Interviewer: What chemical problem does this site pose?

Designer: An antibody Fv has to cover a surface where charged and greasy side chains lie close together, spread over helices and the loops between them. The target is a helix-turn-helix transcriptional regulator from Paenibacillus. Every structure and binding effect here is a computer prediction, not a measurement.

Interviewer: The target sequence is: MNTEYDEQPVPMTTMDQVIHSFADHYQLTKRESEIMNLMVVYGYSNKELASHCMISEKTVKNHIEKIRNKVGAGSTRKLLSSFIVHQFTAQ

The starting Fv, numbered sequentially along each chain, is: VH: EVQLQQSGPELVKPGASVKVSCKASGYTFTDYAIYWVKQNHGESLEWIAYILPIKDTAFYNQKFQGKATVTLDKSSSTAFMHLNSLTSEDSAVYYCARLHDESSFWGQGTLVTVSA VL: QAVVTQESALTTSPGETVTLTCRSSTGALAQGYGANWVQEKPDHLFSGLIGVTGNRLPGVPARFSGSLTGDKAVLTITGAQTEDEAIYFCALYESFSLVFGGGTKLTVL

Modelled complex:
């Protein structure tokens, strides 16, 4: 039981930590990071995102478009691919 | 027409529990979250919890964890809030609301009075 | 943990333009979140006014408008009327939580 290592921050090892790293890398706002997390990690549809976030589906789509523009992804599928690649390369 | 109809006023003794209902109509119940809000004597508002019918998942204000439990019945399009171990500090008007950036619907409120 | 701050009271006159403000202690309004505006009239009558995107909700008079400037949300009443005397709450959703401001009591004299 080493006291010095017990006091150090826990390394990032969860999917939430991967989202945080991804958001920092692409300079996502906190709102964009929240939507990315719900969409990718929890699998929320645009309708479920809208209900959870108290916004319209149109507003959800606008947020997703802003995220895609920051990441350089032309589609939601490419956005997911960018997240997966980030998970492997950001280590 | 969207309506949120709440159950009637409650007069109860300290230590009792109450269950407030919120019957939703005029829309697809699973499309929107239901929020529960407390209005205190000083007219301030506190969010208690919200529940997502489509995910059957509730999220709570930390201040109300252990005090409030929110549930729903999809077949009757009704949300419920259960308050336990009531004290005089729980005396308030309680609202259910469907809050959204394109619409806002409030129940009529349920007065809960906790009196010895 | 977030605190949403509003003016406690404001006074205006019929026909005047008045602005109400709303800020979050977390800086959420600068981080892509918006605020809902809700009006409370006597007998606990709550009406939504402005959605998080600044949209005026259906049935709300055109004199009400919402905007976001930097880290604050603003409700503007252009040409206030005596019937606008009410309490105005700002509500902000952030991180699975909804937080209400303390409310602004608007007096129209």
């Amino acid at each position: 039981m080493n006291t010095e290592y017990d006091e150090q921050p826990v390394p990032m090892t969860t999917m939430d930590q991967v989202i945080h790293s991804f958001a920092d890398h692409y300079q996502l706002t906190k709102r964009e990071s929240e939507i990315m997390n719900l969409m990718v990690v929890y699998g929320y549809s645009n309708k479920e995102l809208a209900s959870h976030c108290m916004i319209s589906e149109k507003t959800v789509k606008n947020h997703i478009e802003k995220i895609r523009n920051k990441v350089g992804a032309g589609s939601t599928r490419k956005l997911l691919s960018s997240f997966i690649v980030h998970q492997f390369t950001a280590q | 027409e969207v309506q949120l109809q709440q159950s009637g006023p409650e007069l109860v003794k300290p230590g009792a529990s109450v269950k407030v209902s919120c019957k939703a109509s005029g829309y697809t119940f699973t499309d929107y979250a239901i929020y529960w809000v407390k209005q205190n004597h000083g007219e301030s508002l506190e969010w208690i919890a919200y529940i997502l019918p489509i995910k059957d998942t509730a999220f709570y204000n930390q201040k109300f964890q252990g005090k409030a439990t929110v549930t729903l019945d999809k077949s009757s399009s009704t949300a419920f809030m259960h308050l336990n171990s009531l004290t005089s500090e729980d005396s308030a008007v309680y609202y259910c609301a469907r809050l959204h950036d394109e619409s806002s619907f409030w129940g009529q409120g349920t007065l809960v009075t906790v009196s010895a | 943990q977030a605190v949403v701050t509003q003016e406690s009271a404001l006074t205006t006159s019929p026909g005047e333009t008045v602005t109400l403000t709303c800020r979050s202690s977390t800086g959420a309004l600068a981080q892509g979140y918006g605020a809902n505006w809700v009006q409370e009239k006597p007998d606990h009558l709550f009406s939504g006014l402005i959605g998080v995107t600044g949209n005026r909700l259906p049935g709300v008079p055109a004199r009400f408008s919402g905007s976001l400037t930097g880290d604050k949300a603003v409700l503007t009443i252009t040409g206030a009327q005596t019937e606008d005397e009410a309490i105005y709450f700002c509500a902000l959703y952030e991180s699975f939580s909804l937080v209400f401001g303390g409310g602004t009591k608007l007096t129209v004299l």

What comes of heavy Tyr32Phe in CDR-H1 together with heavy Tyr50Phe in CDR-H2?

Designer: The pair ranks better and becomes the template, the design that further replacements build on. Heavy position 50 trades a hydrogen bond to target His52 for packing against it, while heavy position 32 only grazes target Ser51 either way. A plain ring may suit the histidine, but neither replacement can be credited alone.

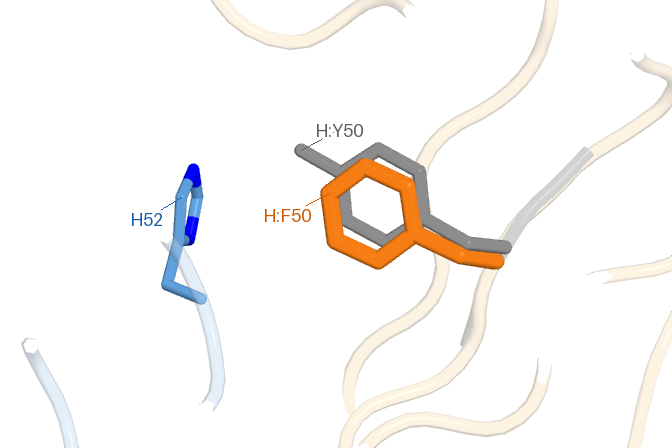
Heavy Tyr50Phe beside target His52, with the old side chain gray, the new one orange and target residues blue. The close-ups each come from a single predicted structure, whose polar contacts are dashed; only those that persist from model to model count as bonds in the text.

Interviewer: And light Tyr93Arg, in CDR-L3?

Designer: The modelled interface improves, so the arginine joins the template. The tyrosine touches target Arg31, Glu34, Cys53 and Met54 and hydrogen-bonds to Glu34 and His52. The arginine bonds to the backbone of target His52 and lies against His52 and Met54. Its flexible stem may let it reach that backbone while still covering the methionine.

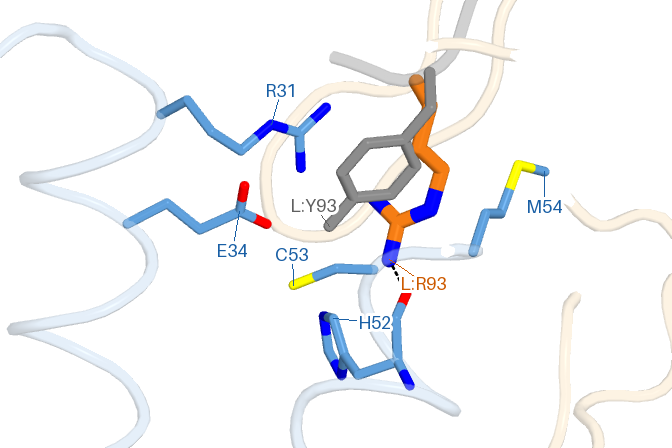
Light Tyr93Arg with target Arg31, Glu34, His52, Cys53 and Met54.

Interviewer: How does heavy Tyr35Lys fare in CDR-H1?

Designer: It scores below the template. Both side chains contact target Met54, but with lysine, heavy Leu99 loses that methionine and light Arg93 loses its backbone bond. A charge is probably a poorer neighbour for methionine than a ring is.

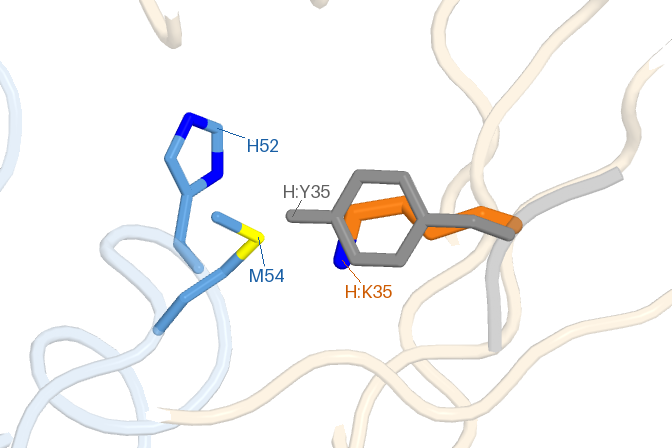
Heavy Tyr35Lys with target His52 and Met54.

Interviewer: What about heavy Ala33Ile in the same loop?

Designer: It ranks far worse. The backbone hydrogen bond to target Ser51 survives, and the isoleucine adds contact with target Ser51 and Met54, but heavy Leu99 comes off Met54. The branched side chain seems to crowd a space that fits alanine.

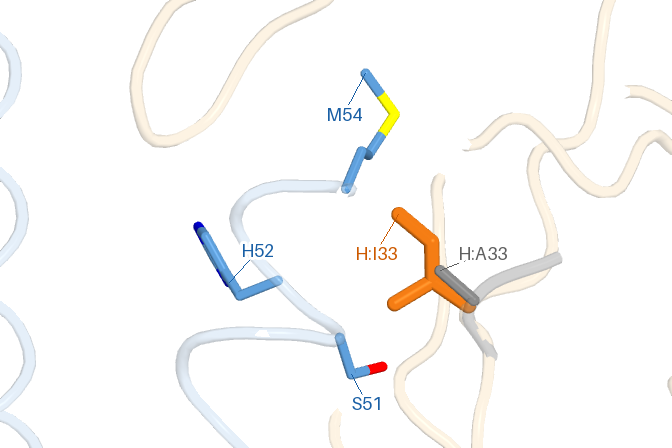
Heavy Ala33Ile with target Ser51, His52 and Met54.

Interviewer: What does the round with light Asn36Val, in CDR-L1, show?

Designer: Valine scores above the template and is carried forward. Both residues only brush target Met54, so the contacts do not explain the gain. A nonpolar side chain might simply sit more comfortably there.

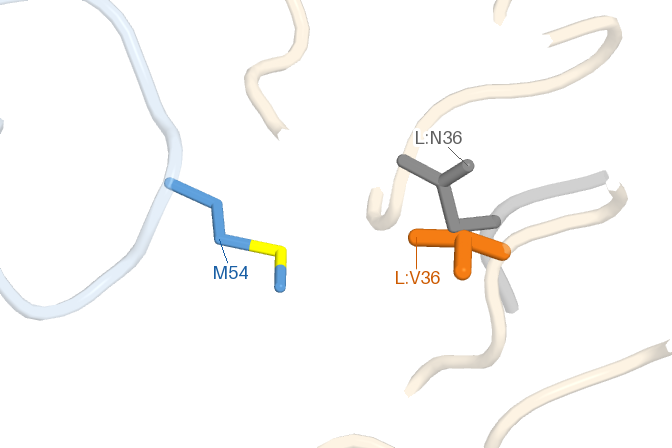
Light Asn36Val with target Met54.

Interviewer: And heavy Ile54Val in CDR-H2, with light Leu29Val in CDR-L1?

Designer: The ranking is about level, and the template stays. At heavy position 54, valine still rests against target Lys47 and Glu48, so the extra carbon looks dispensable. Light position 29 has no lasting contact with the target in either form.

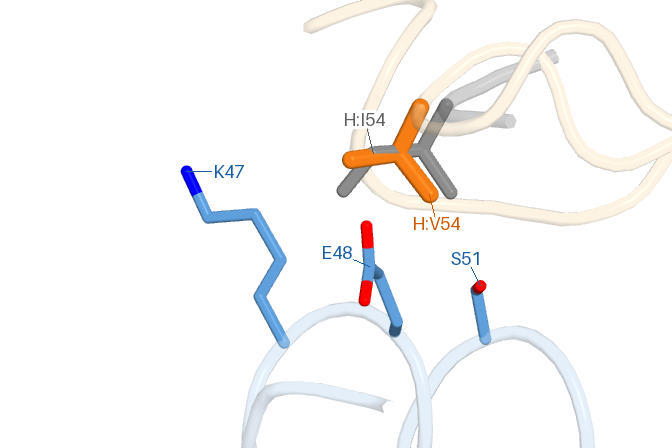
Heavy Ile54Val with target Lys47, Glu48 and Ser51.

Interviewer: What happens with heavy Asp101Ser in CDR-H3?

Designer: The modelled interface deteriorates sharply. The aspartate forms a backbone-to-backbone hydrogen bond with target Met54 and leans on target Ile55, whereas serine hardly reaches either. Heavy Tyr35 and Leu99 also lose the methionine. Since serine has the same backbone atoms, the aspartate side chain probably helps hold the loop in position.

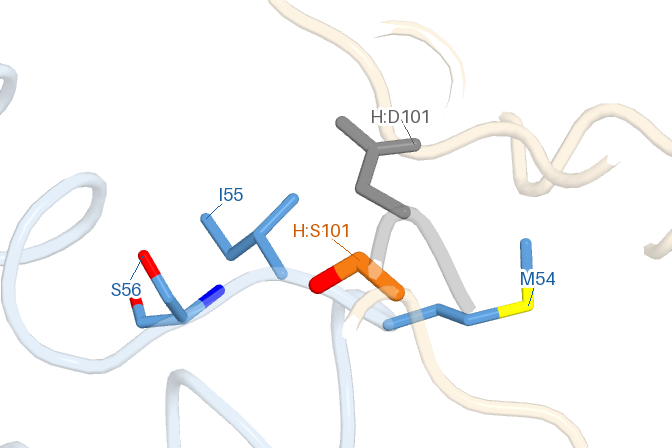
Heavy Asp101Ser with target Met54, Ile55 and Ser56.

Interviewer: And heavy Leu99Trp, in that loop too?

Designer: It ranks worse. Tryptophan meets target Met54 just as leucine does, so the contacts offer no explanation. The large ring may be harder to accommodate.

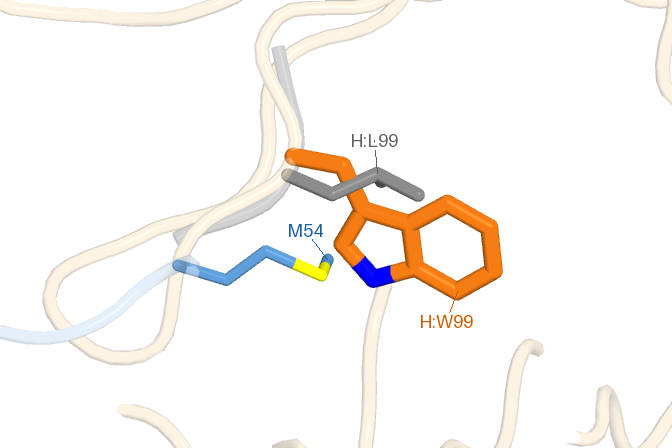
Heavy Leu99Trp with target Met54.

Interviewer: How about heavy His100Asn in CDR-H3, with light Phe96Asn in CDR-L3?

Designer: Together they score about the same and are not kept. Heavy Asn100 stays against target Met54 and Ile55 but lacks the histidine's bond to the Ile55 backbone. Light Asn96 exchanges ring contacts with target Leu38, Tyr42 and His52 for a hydrogen bond to His52. New bonds from heavy Asp101 to target Ser56 and Thr59 may help offset the losses.

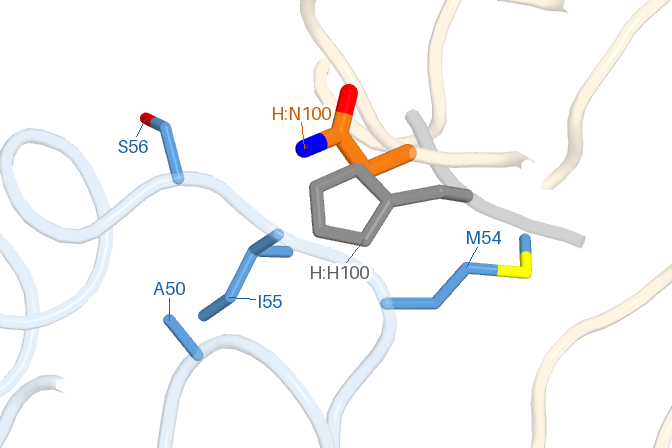
Heavy His100Asn with target Ala50, Met54, Ile55 and Ser56.

Interviewer: What does light Phe96Trp do on its own?

Designer: The ranking hardly moves, so phenylalanine remains. Tryptophan covers the same target residues, Leu38, Tyr42 and His52, which suggests room for a larger ring but no reward for it.

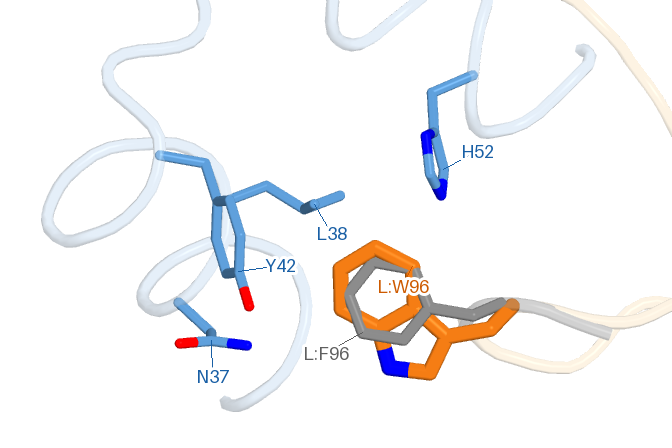
Light Phe96Trp with target Asn37, Leu38, Tyr42 and His52.

Interviewer: And heavy Leu52Phe, in CDR-H2?

Designer: That scores far below the template. Leucine nestles against target Tyr44, Ser51 and His52. Phenylalanine keeps the first two but touches target Glu48 instead of His52. A flat, rigid ring apparently fits this spot less well than a branched chain.

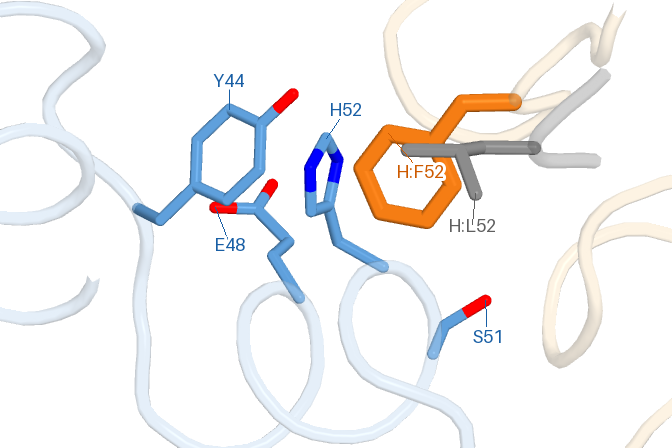
Heavy Leu52Phe with target Tyr44, Glu48, Ser51 and His52.

Interviewer: What comes of light Ser95Ala in CDR-L3?

Designer: The modelled interface holds steady, and the template is unchanged. Alanine preserves both the contact with target Glu34 and the hydrogen bond to target His52. That bond uses the binder's backbone, which is presumably why the hydroxyl can go.

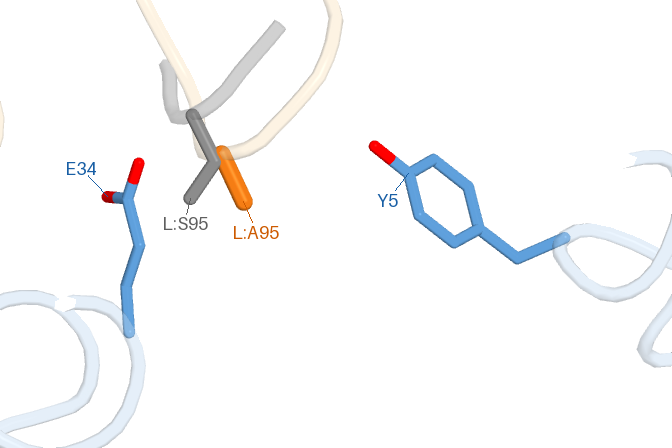
Light Ser95Ala with target Tyr5 and Glu34.

Interviewer: And light Tyr33Phe, in CDR-L1?

Designer: It ranks about even and is not adopted. Either ring lies along target Lys30, so this hydroxyl also appears to add little.

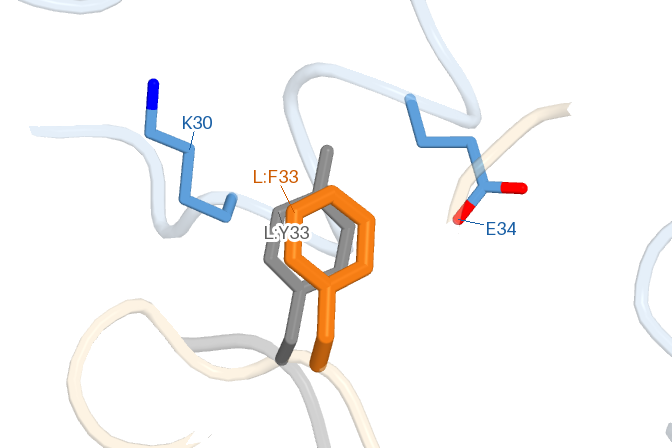
Light Tyr33Phe with target Lys30 and Glu34.

Interviewer: How does the round pairing heavy Leu52Asn with heavy Leu99Ile go?

Designer: The pair ranks far worse. Heavy Asn52 only skims target Tyr44, Glu48 and Ser51, while heavy Ile99 still meets target Met54. The lost packing at heavy position 52 is the more visible suspect, though the two effects cannot be separated.

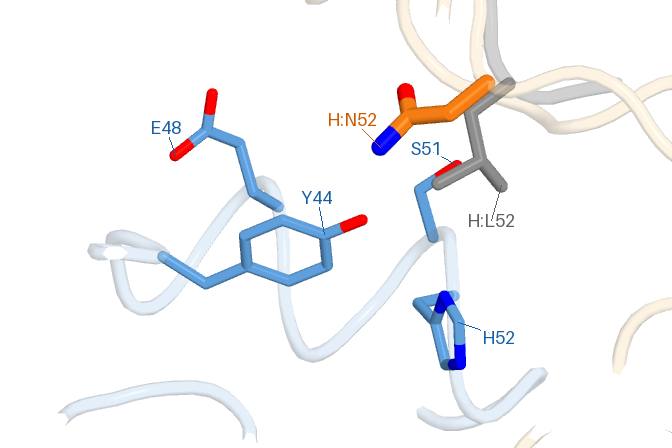
Heavy Leu52Asn with target Tyr44, Glu48, Ser51 and His52.

Interviewer: And heavy Ile54Asn with heavy Leu99Arg?

Designer: They score far below the template. The prediction cannot place this variant reliably, so its contacts are unknown. In the template, heavy Ile54 rests on target Lys47 and Glu48, and heavy Leu99 on target Met54. Making both polar plausibly disrupts that packing, but either or both could be responsible.

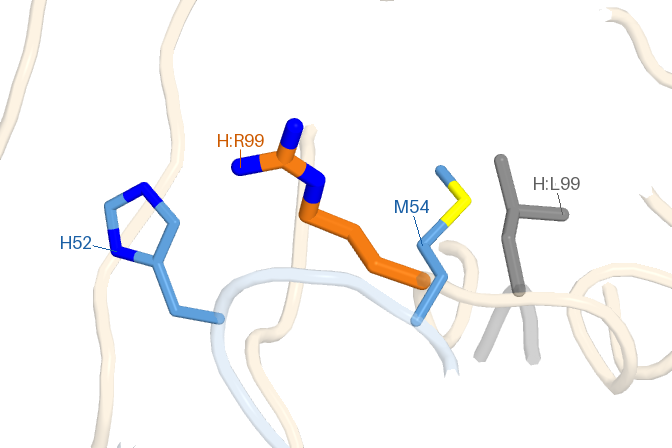
Heavy Leu99Arg with target His52 and Met54, the variant laid onto the template's pose.

Interviewer: What about light Gly34Glu, in CDR-L1?

Designer: The modelled interface deteriorates greatly. Glycine scarcely reaches target Arg31, whereas glutamate forms a salt bridge with it, touches target Ile55 and hydrogen-bonds to target His63. However, heavy His100 and light Val52 both lose target Met54. Making room for the glutamate may shift the binder at a cost the new contacts cannot repay.

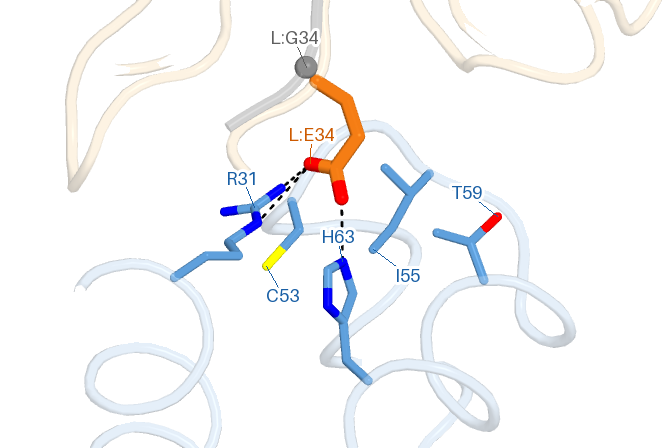
Light Gly34Glu with target Arg31, Cys53, Ile55, Thr59 and His63, the old binder laid onto the new pose.

Interviewer: Which design comes out best overall?

Designer: The one carrying heavy Tyr32Phe and Tyr50Phe with light Tyr93Arg and Asn36Val. It ranks far better than the start, and its interface is predicted with moderate confidence. Its sequence is: VH: EVQLQQSGPELVKPGASVKVSCKASGYTFTDFAIYWVKQNHGESLEWIAFILPIKDTAFYNQKFQGKATVTLDKSSSTAFMHLNSLTSEDSAVYYCARLHDESSFWGQGTLVTVSA VL: QAVVTQESALTTSPGETVTLTCRSSTGALAQGYGAVWVQEKPDHLFSGLIGVTGNRLPGVPARFSGSLTGDKAVLTITGAQTEDEAIYFCALRESFSLVFGGGTKLTVL

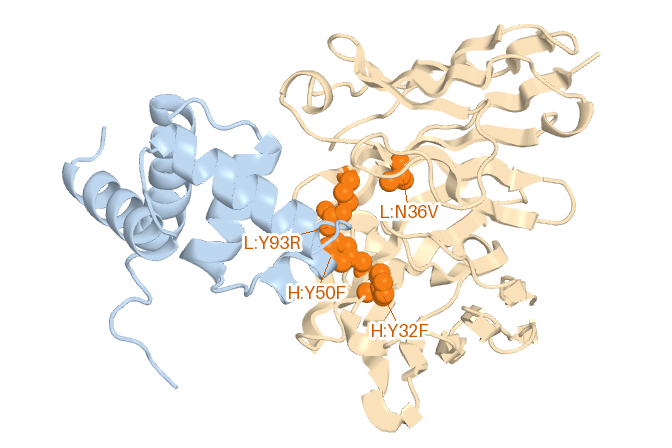
The whole final complex, with the target pale blue, the binder pale orange and side chains that differ from the start as orange spheres.

Interviewer: So what does this target want from a binder?

Designer: The predictions favor a close, largely nonpolar fit around target His52 and Met54, secured by hydrogen bonds to the target's backbone. Heavy Phe50, Leu52 and Phe59 meet the histidine, while aromatic heavy Tyr35 and aliphatic heavy Leu99 meet the methionine, with light Val36 nearby. Light Arg93 and heavy Asp101 supply backbone bonds. Heavy Asp31 and Lys55 pair with target Lys47 and Glu48, though no round tests those salt bridges.

The predictions also favor keeping heavy Ala33 and light Gly34 small, while light positions 33, 95 and 96 tolerate conservative changes. They disfavor lysine at heavy 35, serine at heavy 101 and aromatic bulk at heavy 52 or 99. Added contacts do not appear to pay when they cost the binder its fit around target Met54.